# Design review: a nanobody against SPP1 gp17

The target is gp17, a tail completion protein from Bacillus phage SPP1.

Target sequence: MTWKLASRALQKATVENLESYQPLMEMVNQVTESPGKDDPYPYVVIGDQSSTPFETKSSFGENITMDFHVWGGTTRAEAQDISSRVLEALTYKPLMFEGFTFVAKKLVLAQVITDTDGVTKHGIIKVRFTINNN

Starting nanobody (VHH): QVQLQESGGGLVQPGSSLRLSCAASGFTFSDYIMAWVRQAPGKGPEWVSSINQDGSLTWYATSVKGRFSISRDNPSKTLYLQMNSLRPEDSAVYYCARLDPENVSFNRNYRGQGTQVTVSS

Here is the predicted structure of the unmutated complex.
Amino acid sequence: MTWKLASRALQKATVENLESYQPLMEMVNQVTESPGKDDPYPYVVIGDQSSTPFETKSSFGENITMDFHVWGGTTRAEAQDISSRVLEALTYKPLMFEGFTFVAKKLVLAQVITDTDGVTKHGIIKVRFTINNN
Amino acid sequence: QVQLQESGGGLVQPGSSLRLSCAASGFTFSDYIMAWVRQAPGKGPEWVSSINQDGSLTWYATSVKGRFSISRDNPSKTLYLQMNSLRPEDSAVYYCARLDPENVSFNRNYRGQGTQVTVSS
């Protein structure tokens, strides 16, 4: 199993969790990989992924870090609330796909910054997933 | 040590009801989101339902929404799944699972041994 296959399957599973979580979807207009130029805020963008492989005597796997970007919200509190809903959505059901065993999820970073326009809030969430290839 | 034990499965006719139970020990039950996951022979595991720590929020797979009801009793450390209007496609081994914030996947170390539900005429 290549890291590209695990990365794509992981992305599909996380998007399914996000889009099926009504408390998140009540606050955002979409979850997307590629927002249009004028798509209305707020929305969540699935950002870049990075992967590092590992082996043990008995297993082969990957550490995959995925970025989630919350764009919009007129206040820091709103952007923080949306970011919390993203983290909840990744928790309320197990990630479901075959050929892998998830070992761990770790929050690497969660922060909210103000964009260069001085107004738009941008939530940045990085999560590292540790998976074994079965 | 985390232990989960499912019970209440059986062989029933279509349209019947069953209530599954899951007894939990070895952890603070009320601190965790709990879930039901099922697995039919030759198929991958399928998430069925989840419930948050105090039971105020519940989630259901589209295939069971309106027919199944998840609940929990925190004083007795027990998770339940009420299954109504059962169909042959609901036949599977049903597992209860503890969902850790650090381990979001279906993990054999945080589920029980399962209880068989068979719906056939």

The site centres on the gp17 loop Tyr92–Pro94, with Tyr21, a helix bearing Leu87, Glu88 and Thr91, and the strand Lys105–Leu107 nearby. Numbering is sequential along each chain and follows no antibody scheme. All structures and binding effects here are inferred by computation rather than observed.

## 1. Pro101→Glu and Glu102→Asp

In the binder's CDR3, Pro101 makes a backbone hydrogen bond to target Lys105, and Glu102 grazes target Lys105 and Lys106. For this double variant, predicted binding strength shrinks. No reliable placement emerges, so contacts cannot explain the loss, and the starting design remains the current lead.

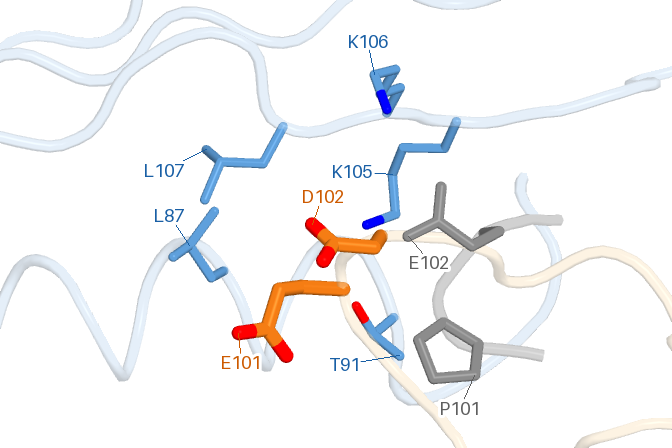
Pro101→Glu and Glu102→Asp near target Lys105 and Lys106, with old side chains gray, new ones orange and target residues blue. Only one of the repeated predictions is pictured each time, with dashes for its possible hydrogen bonds; a bond that most other predictions lack is treated as absent in the text.

## 2. Asp100→Ser and Asn107→Asp

Neither CDR3 residue touches the target consistently. The model's verdict on the pair is improved binding, and both swaps are carried forward. Ser100 brushes target Thr91 and Lys105, Asp107 makes no stable contact, and binder Leu57 now meets target Pro23. The effect may be indirect, and neither swap can be credited alone.

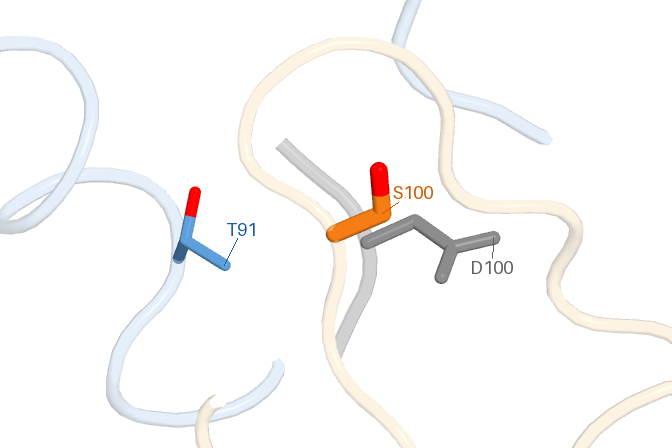
Asp100→Ser near target Thr91, with the old binder laid onto the new pose.

## 3. Glu102→Asp

Binder Glu102 shares a backbone-to-backbone hydrogen bond with target Leu107. Modelled binding after the swap is probably weaker, so glutamate stays. Asp102 pairs with target Lys105 instead, and despite new CDR3 contacts, binder Ile33 and Leu99 leave target Tyr92. The loop may align less favorably along the strand.

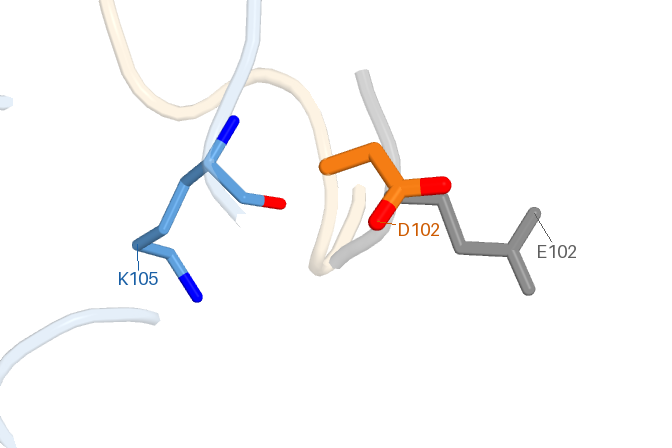
Glu102→Asp near target Lys105, with the old binder laid onto the new pose.

## 4. Pro101→Leu

Binder Pro101 holds target Lys105 through a backbone hydrogen bond. With this swap included, the binder is expected to outbind the current lead, so it is kept. Leu101 lies against target Leu87, Thr91, Lys105 and Leu107, while binder Leu57 gains target Gln22. Covering this largely nonpolar patch between helix and strand plausibly outweighs the lost bond.

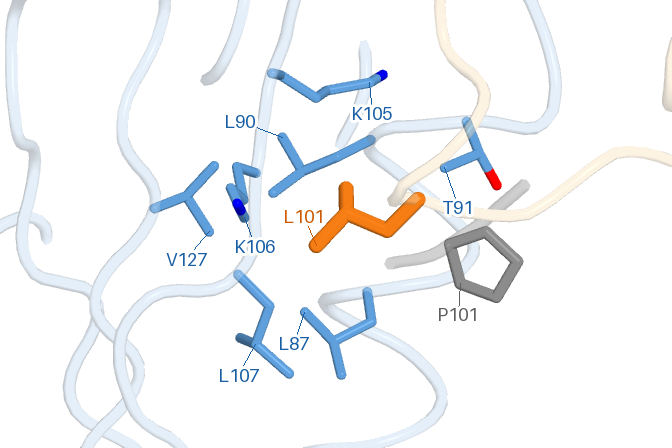
Pro101→Leu among target Leu87, Thr91, Lys105 and Leu107.

## 5. Asn52→Asp

Asn52, in the binder's CDR2, has no lasting target contact. Adding this swap is predicted to make binding weaker, and it is dropped. Asp52 finds no partner either, but the pose shifts and binder Leu57 loses target Gln22. The contacts do not explain the shift.

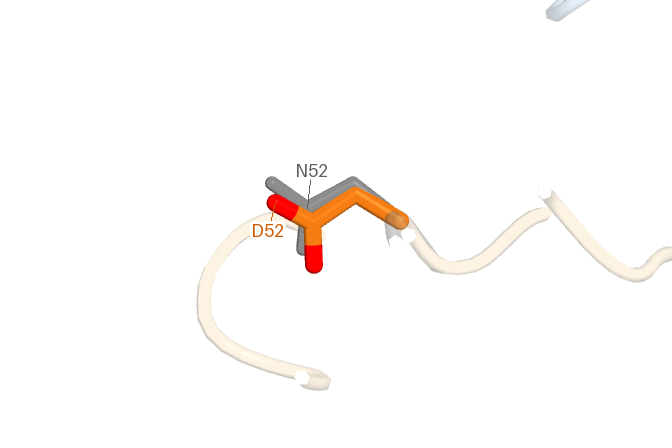
Asn52→Asp, with no target residue close enough to draw.

## 6. Gln53→Leu

Gln53 in CDR2 hydrogen-bonds to target Glu88. The modelled complex bearing this swap is likely about as tight as with the current lead, which stays. Leu53 makes no regular contact, but the pose shifts and the backbone of binder Val104 bonds to target Thr91 and Lys105, perhaps compensating.

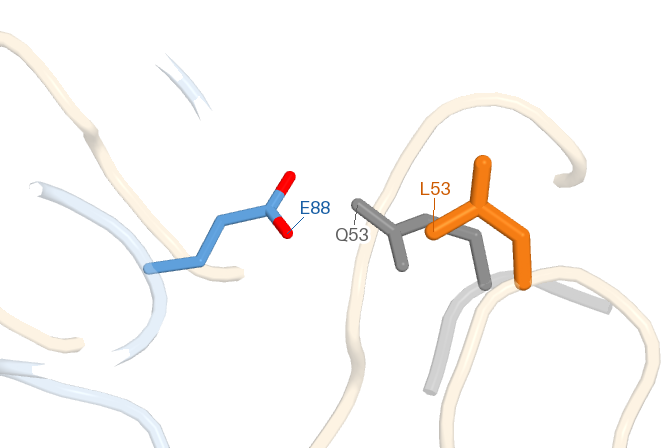
Gln53→Leu beside target Glu88.

## 7. Leu101→Glu and Asn103→Arg

In CDR3, Leu101 covers target Leu87, Thr91, Lys105 and Leu107, while Asn103 has no settled partner. For this variant, computed binding strength shrinks sharply, and the pair is rejected. In a shifted pose, Glu101 makes only a backbone hydrogen bond to target Lys105, Arg103 meets target Phe102, and binder Ile33 and Gln53 release target Glu88. A carboxylate probably suits the nonpolar patch poorly, though arginine may also contribute.

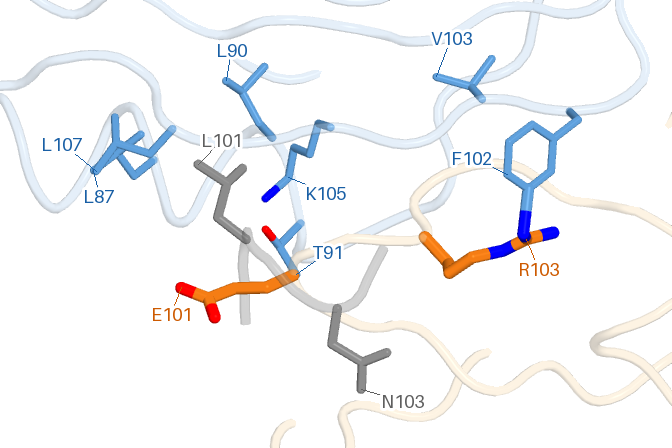
Leu101→Glu and Asn103→Arg near target Leu87, Phe102 and Lys105.

## 8. Ile33→Phe

Ile33 in CDR1 rests on target Glu88 and Tyr92. Predicted binding after the swap is about the same, so isoleucine stays. Phe33 retains only Tyr92. Binder Gln53 and Leu57 lose their contacts, while framework Val37 and Trp47 reach target Met96, suggesting a roughly even trade.

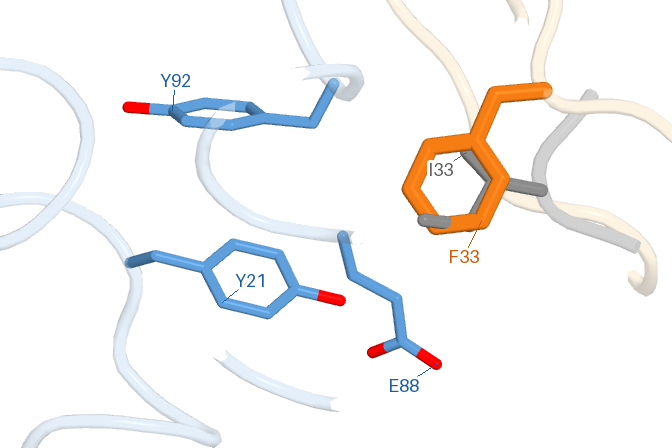
Ile33→Phe near target Tyr21, Glu88 and Tyr92.

## 9. Leu99→Ile and Val104→Asn

In CDR3, Leu99 touches target Tyr92, and Val104 touches target Phe102 and Lys105. With both swaps included, the binder is expected to fall far short of the current lead, so neither is kept. Ile99 moves to target Thr91, Lys93 and Pro94, and Asn104 bonds to the backbone of target Leu95. The shifted pose loses contacts with target Glu88. Either altered branching at 99 or added polarity at 104 could be responsible.

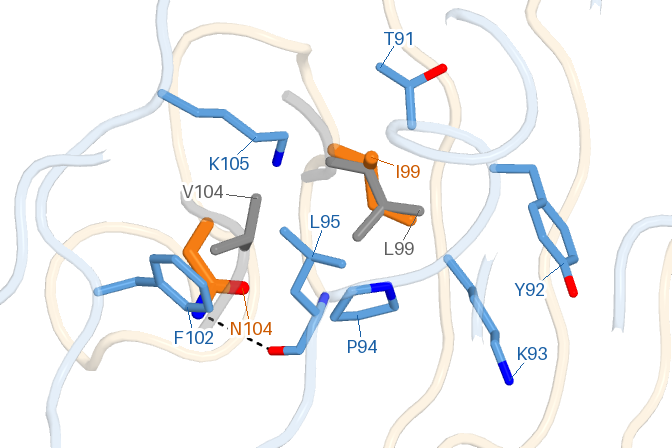
Leu99→Ile and Val104→Asn near target Tyr92, Leu95 and Phe102, with the old binder laid onto the new pose.

## 10. Ser100→Asp and Leu101→Asp

Binder Ser100 skims target Thr91, and binder Leu101 covers the patch around target Leu87. Adding these swaps is predicted to make binding much weaker, and both are discarded. Asp100 still skims Thr91, while Asp101 trades packing for hydrogen bonds to target Thr91 and Lys105. The pose shifts, again losing target Glu88. The new bonds probably cannot repay burying a charge and losing leucine, although the swaps are not separated.

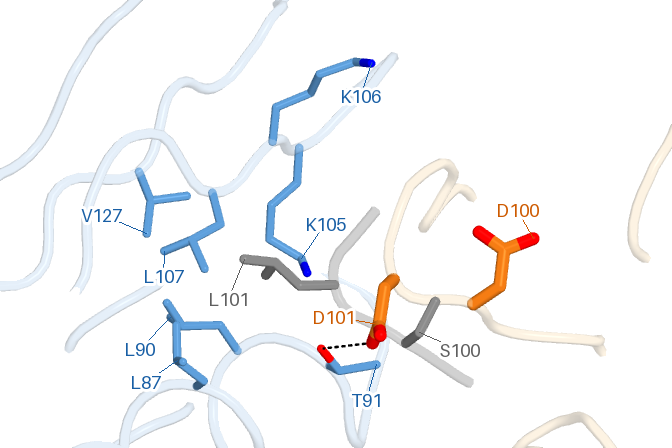
Ser100→Asp and Leu101→Asp near target Leu87, Thr91 and Lys105.

## 11. Ser50→Val

Ser50 in CDR2 hydrogen-bonds to the backbone of target Tyr92. The modelled complex is likely far looser than with the current lead, so serine stays. Valine lacks the hydroxyl for that bond, but without a dependable pose the cause is uncertain.

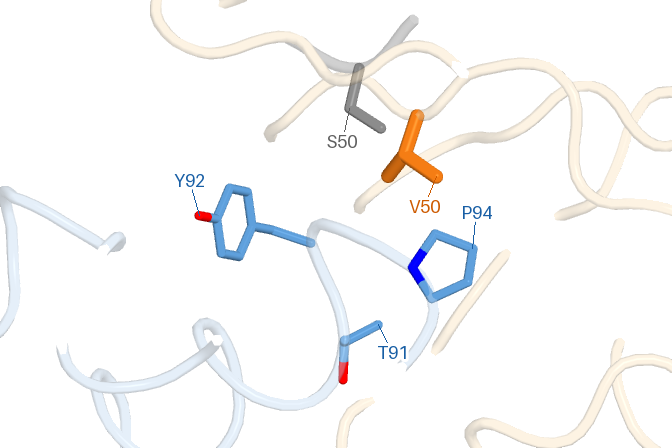
Ser50→Val near target Thr91, Tyr92 and Pro94.

## 12. Val104→Leu

Binder Val104 sits against target Phe102 and Lys105. For the leucine variant, predicted binding strength grows, making it the current lead. The pose shifts, and Leu104 contacts target Leu87, Lys105, Lys106, Leu107 and Val127, adding a backbone hydrogen bond to Lys105. Binder Phe106 replaces Leu99 on target Tyr92. Leucine's extra reach seems to let it settle between helix and strand.

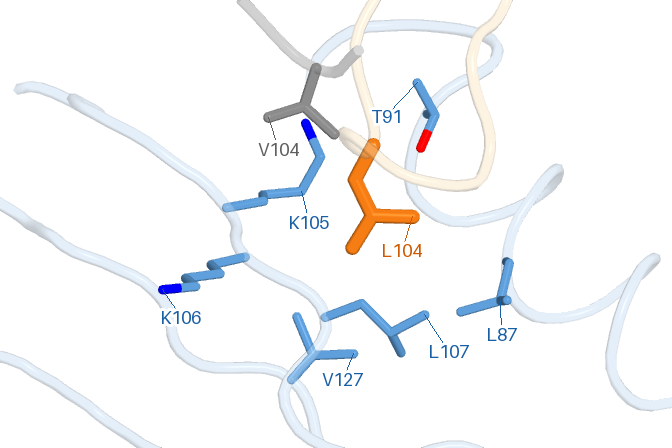
Val104→Leu among target Leu87, Lys105, Leu107 and Val127, with the old binder laid onto the new pose.

## 13. Leu101→Asp and Leu104→Val

Binder Leu101 now rests on target Leu87 and Glu88, while binder Leu104 occupies the nonpolar patch. The model's output for the pair is impaired binding, so both leucines stay. In a different pose, Asp101 bonds to target Thr91 and Lys105, and Val104 pairs with the backbone of target Leu95. Neither covers target Leu87, a plausible cost, though each swap's share is unclear.

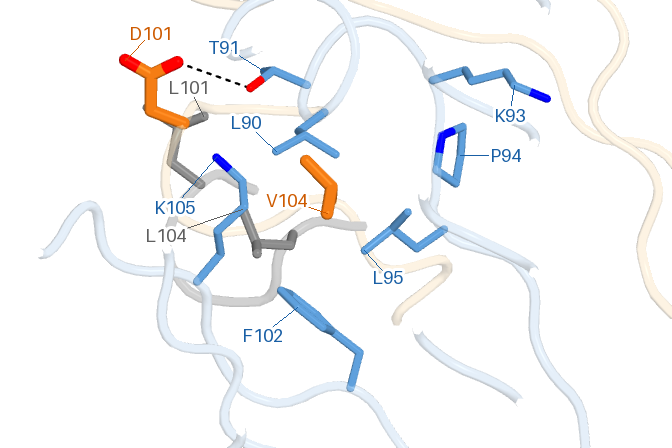
Leu101→Asp and Leu104→Val near target Thr91, Leu95 and Lys105, with the old binder laid onto the new pose.

## 14. Ser105→Asp

Ser105 in CDR3 lightly touches target Thr91. Computed binding after the swap is essentially the same, and it is not adopted. Asp105 makes equally faint contact, and binder Leu99 gains target Glu88. This position is probably exposed enough to tolerate charge.

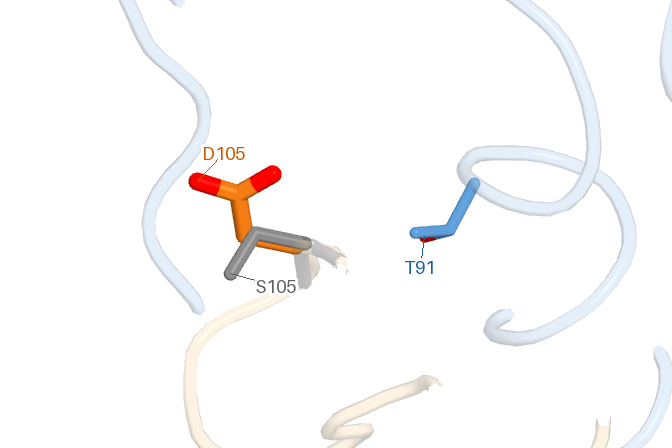
Ser105→Asp beside target Thr91.

## 15. Ser50→Val

In the lead carrying Leu104, binder Ser50 still bonds to the backbone of target Tyr92. With valine included, the binder is expected to track the current lead closely, and serine is retained. Val50 leans on Tyr92, while binder Trp47 bonds to that residue's backbone. This replacement bond may explain the contrast with round 11.

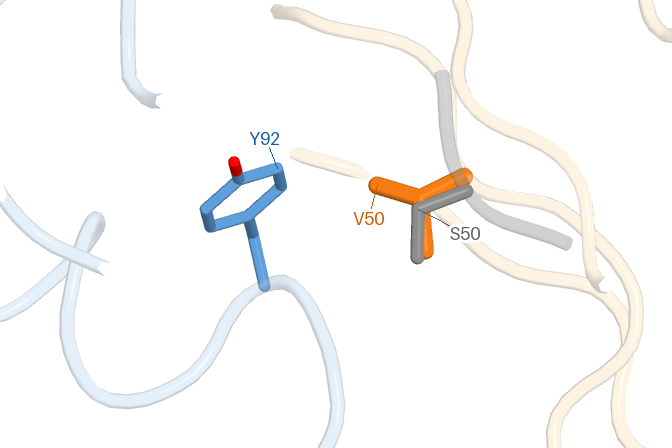
Ser50→Val beside target Tyr92.

## 16. Leu104→Gln

Binder Leu104 contacts target Leu87, Val127 and Lys105–Leu107, with a backbone bond to Lys105. Adding this swap is predicted to make binding weaker, so leucine stays. The pose shifts, Gln104 touches only target Ala104, and binder Phe106 leaves target Tyr92. A polar amide is probably a poor match for the nonpolar patch.

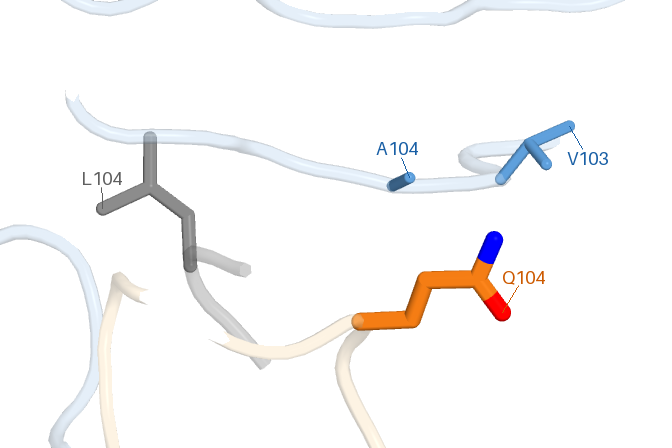
Leu104→Gln near target Val103 and Ala104, with the old binder laid onto the new pose.

## The final design and what gp17 wants

The best design comes from round 12 and carries Asp100→Ser, Pro101→Leu, Val104→Leu and Asn107→Asp. It is predicted to bind far better than the start, with moderate confidence in its interface.

Final sequence: QVQLQESGGGLVQPGSSLRLSCAASGFTFSDYIMAWVRQAPGKGPEWVSSINQDGSLTWYATSVKGRFSISRDNPSKTLYLQMNSLRPEDSAVYYCARLSLENLSFDRNYRGQGTQVTVSS

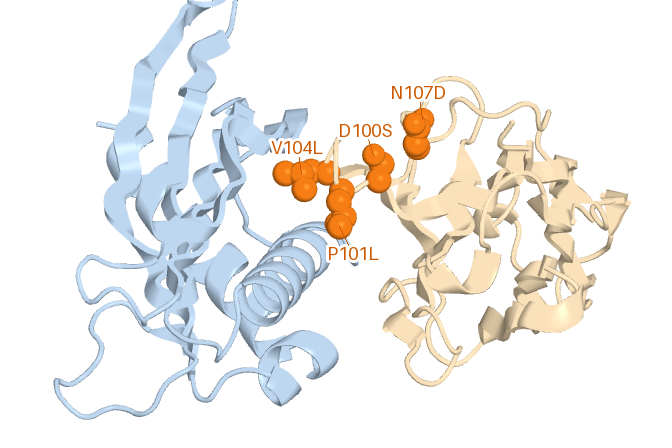
The final complex, with the target pale blue, the binder pale orange and side chains that differ from the start as orange spheres.

The predictions favor leucine at binder positions 101 and 104, each supported by a single swap. Together they cover target Leu87, Glu88, Val127 and the Lys105–Leu107 strand. Acidic residues at 101 and amides at 104 are best avoided, although only Leu104→Gln is tested alone. Nearby target lysines do not appear to make this a site for negative charge.

Around that core, the models favor aromatic packing: binder Trp47 on target Lys93 and Pro94, and binder Trp59 and Phe106 on target Tyr92. Binder Ile33 and Gln53 hold target Glu88, and binder Leu57 covers target Gln22 and Pro23. On the binder, Asn52 and probably Glu102 are preferred to aspartate, while positions 33, 53 and 105 accept the swaps tried without predicted gain. Serine is the safer choice at 50, where valine is tolerated only in the design carrying Leu104.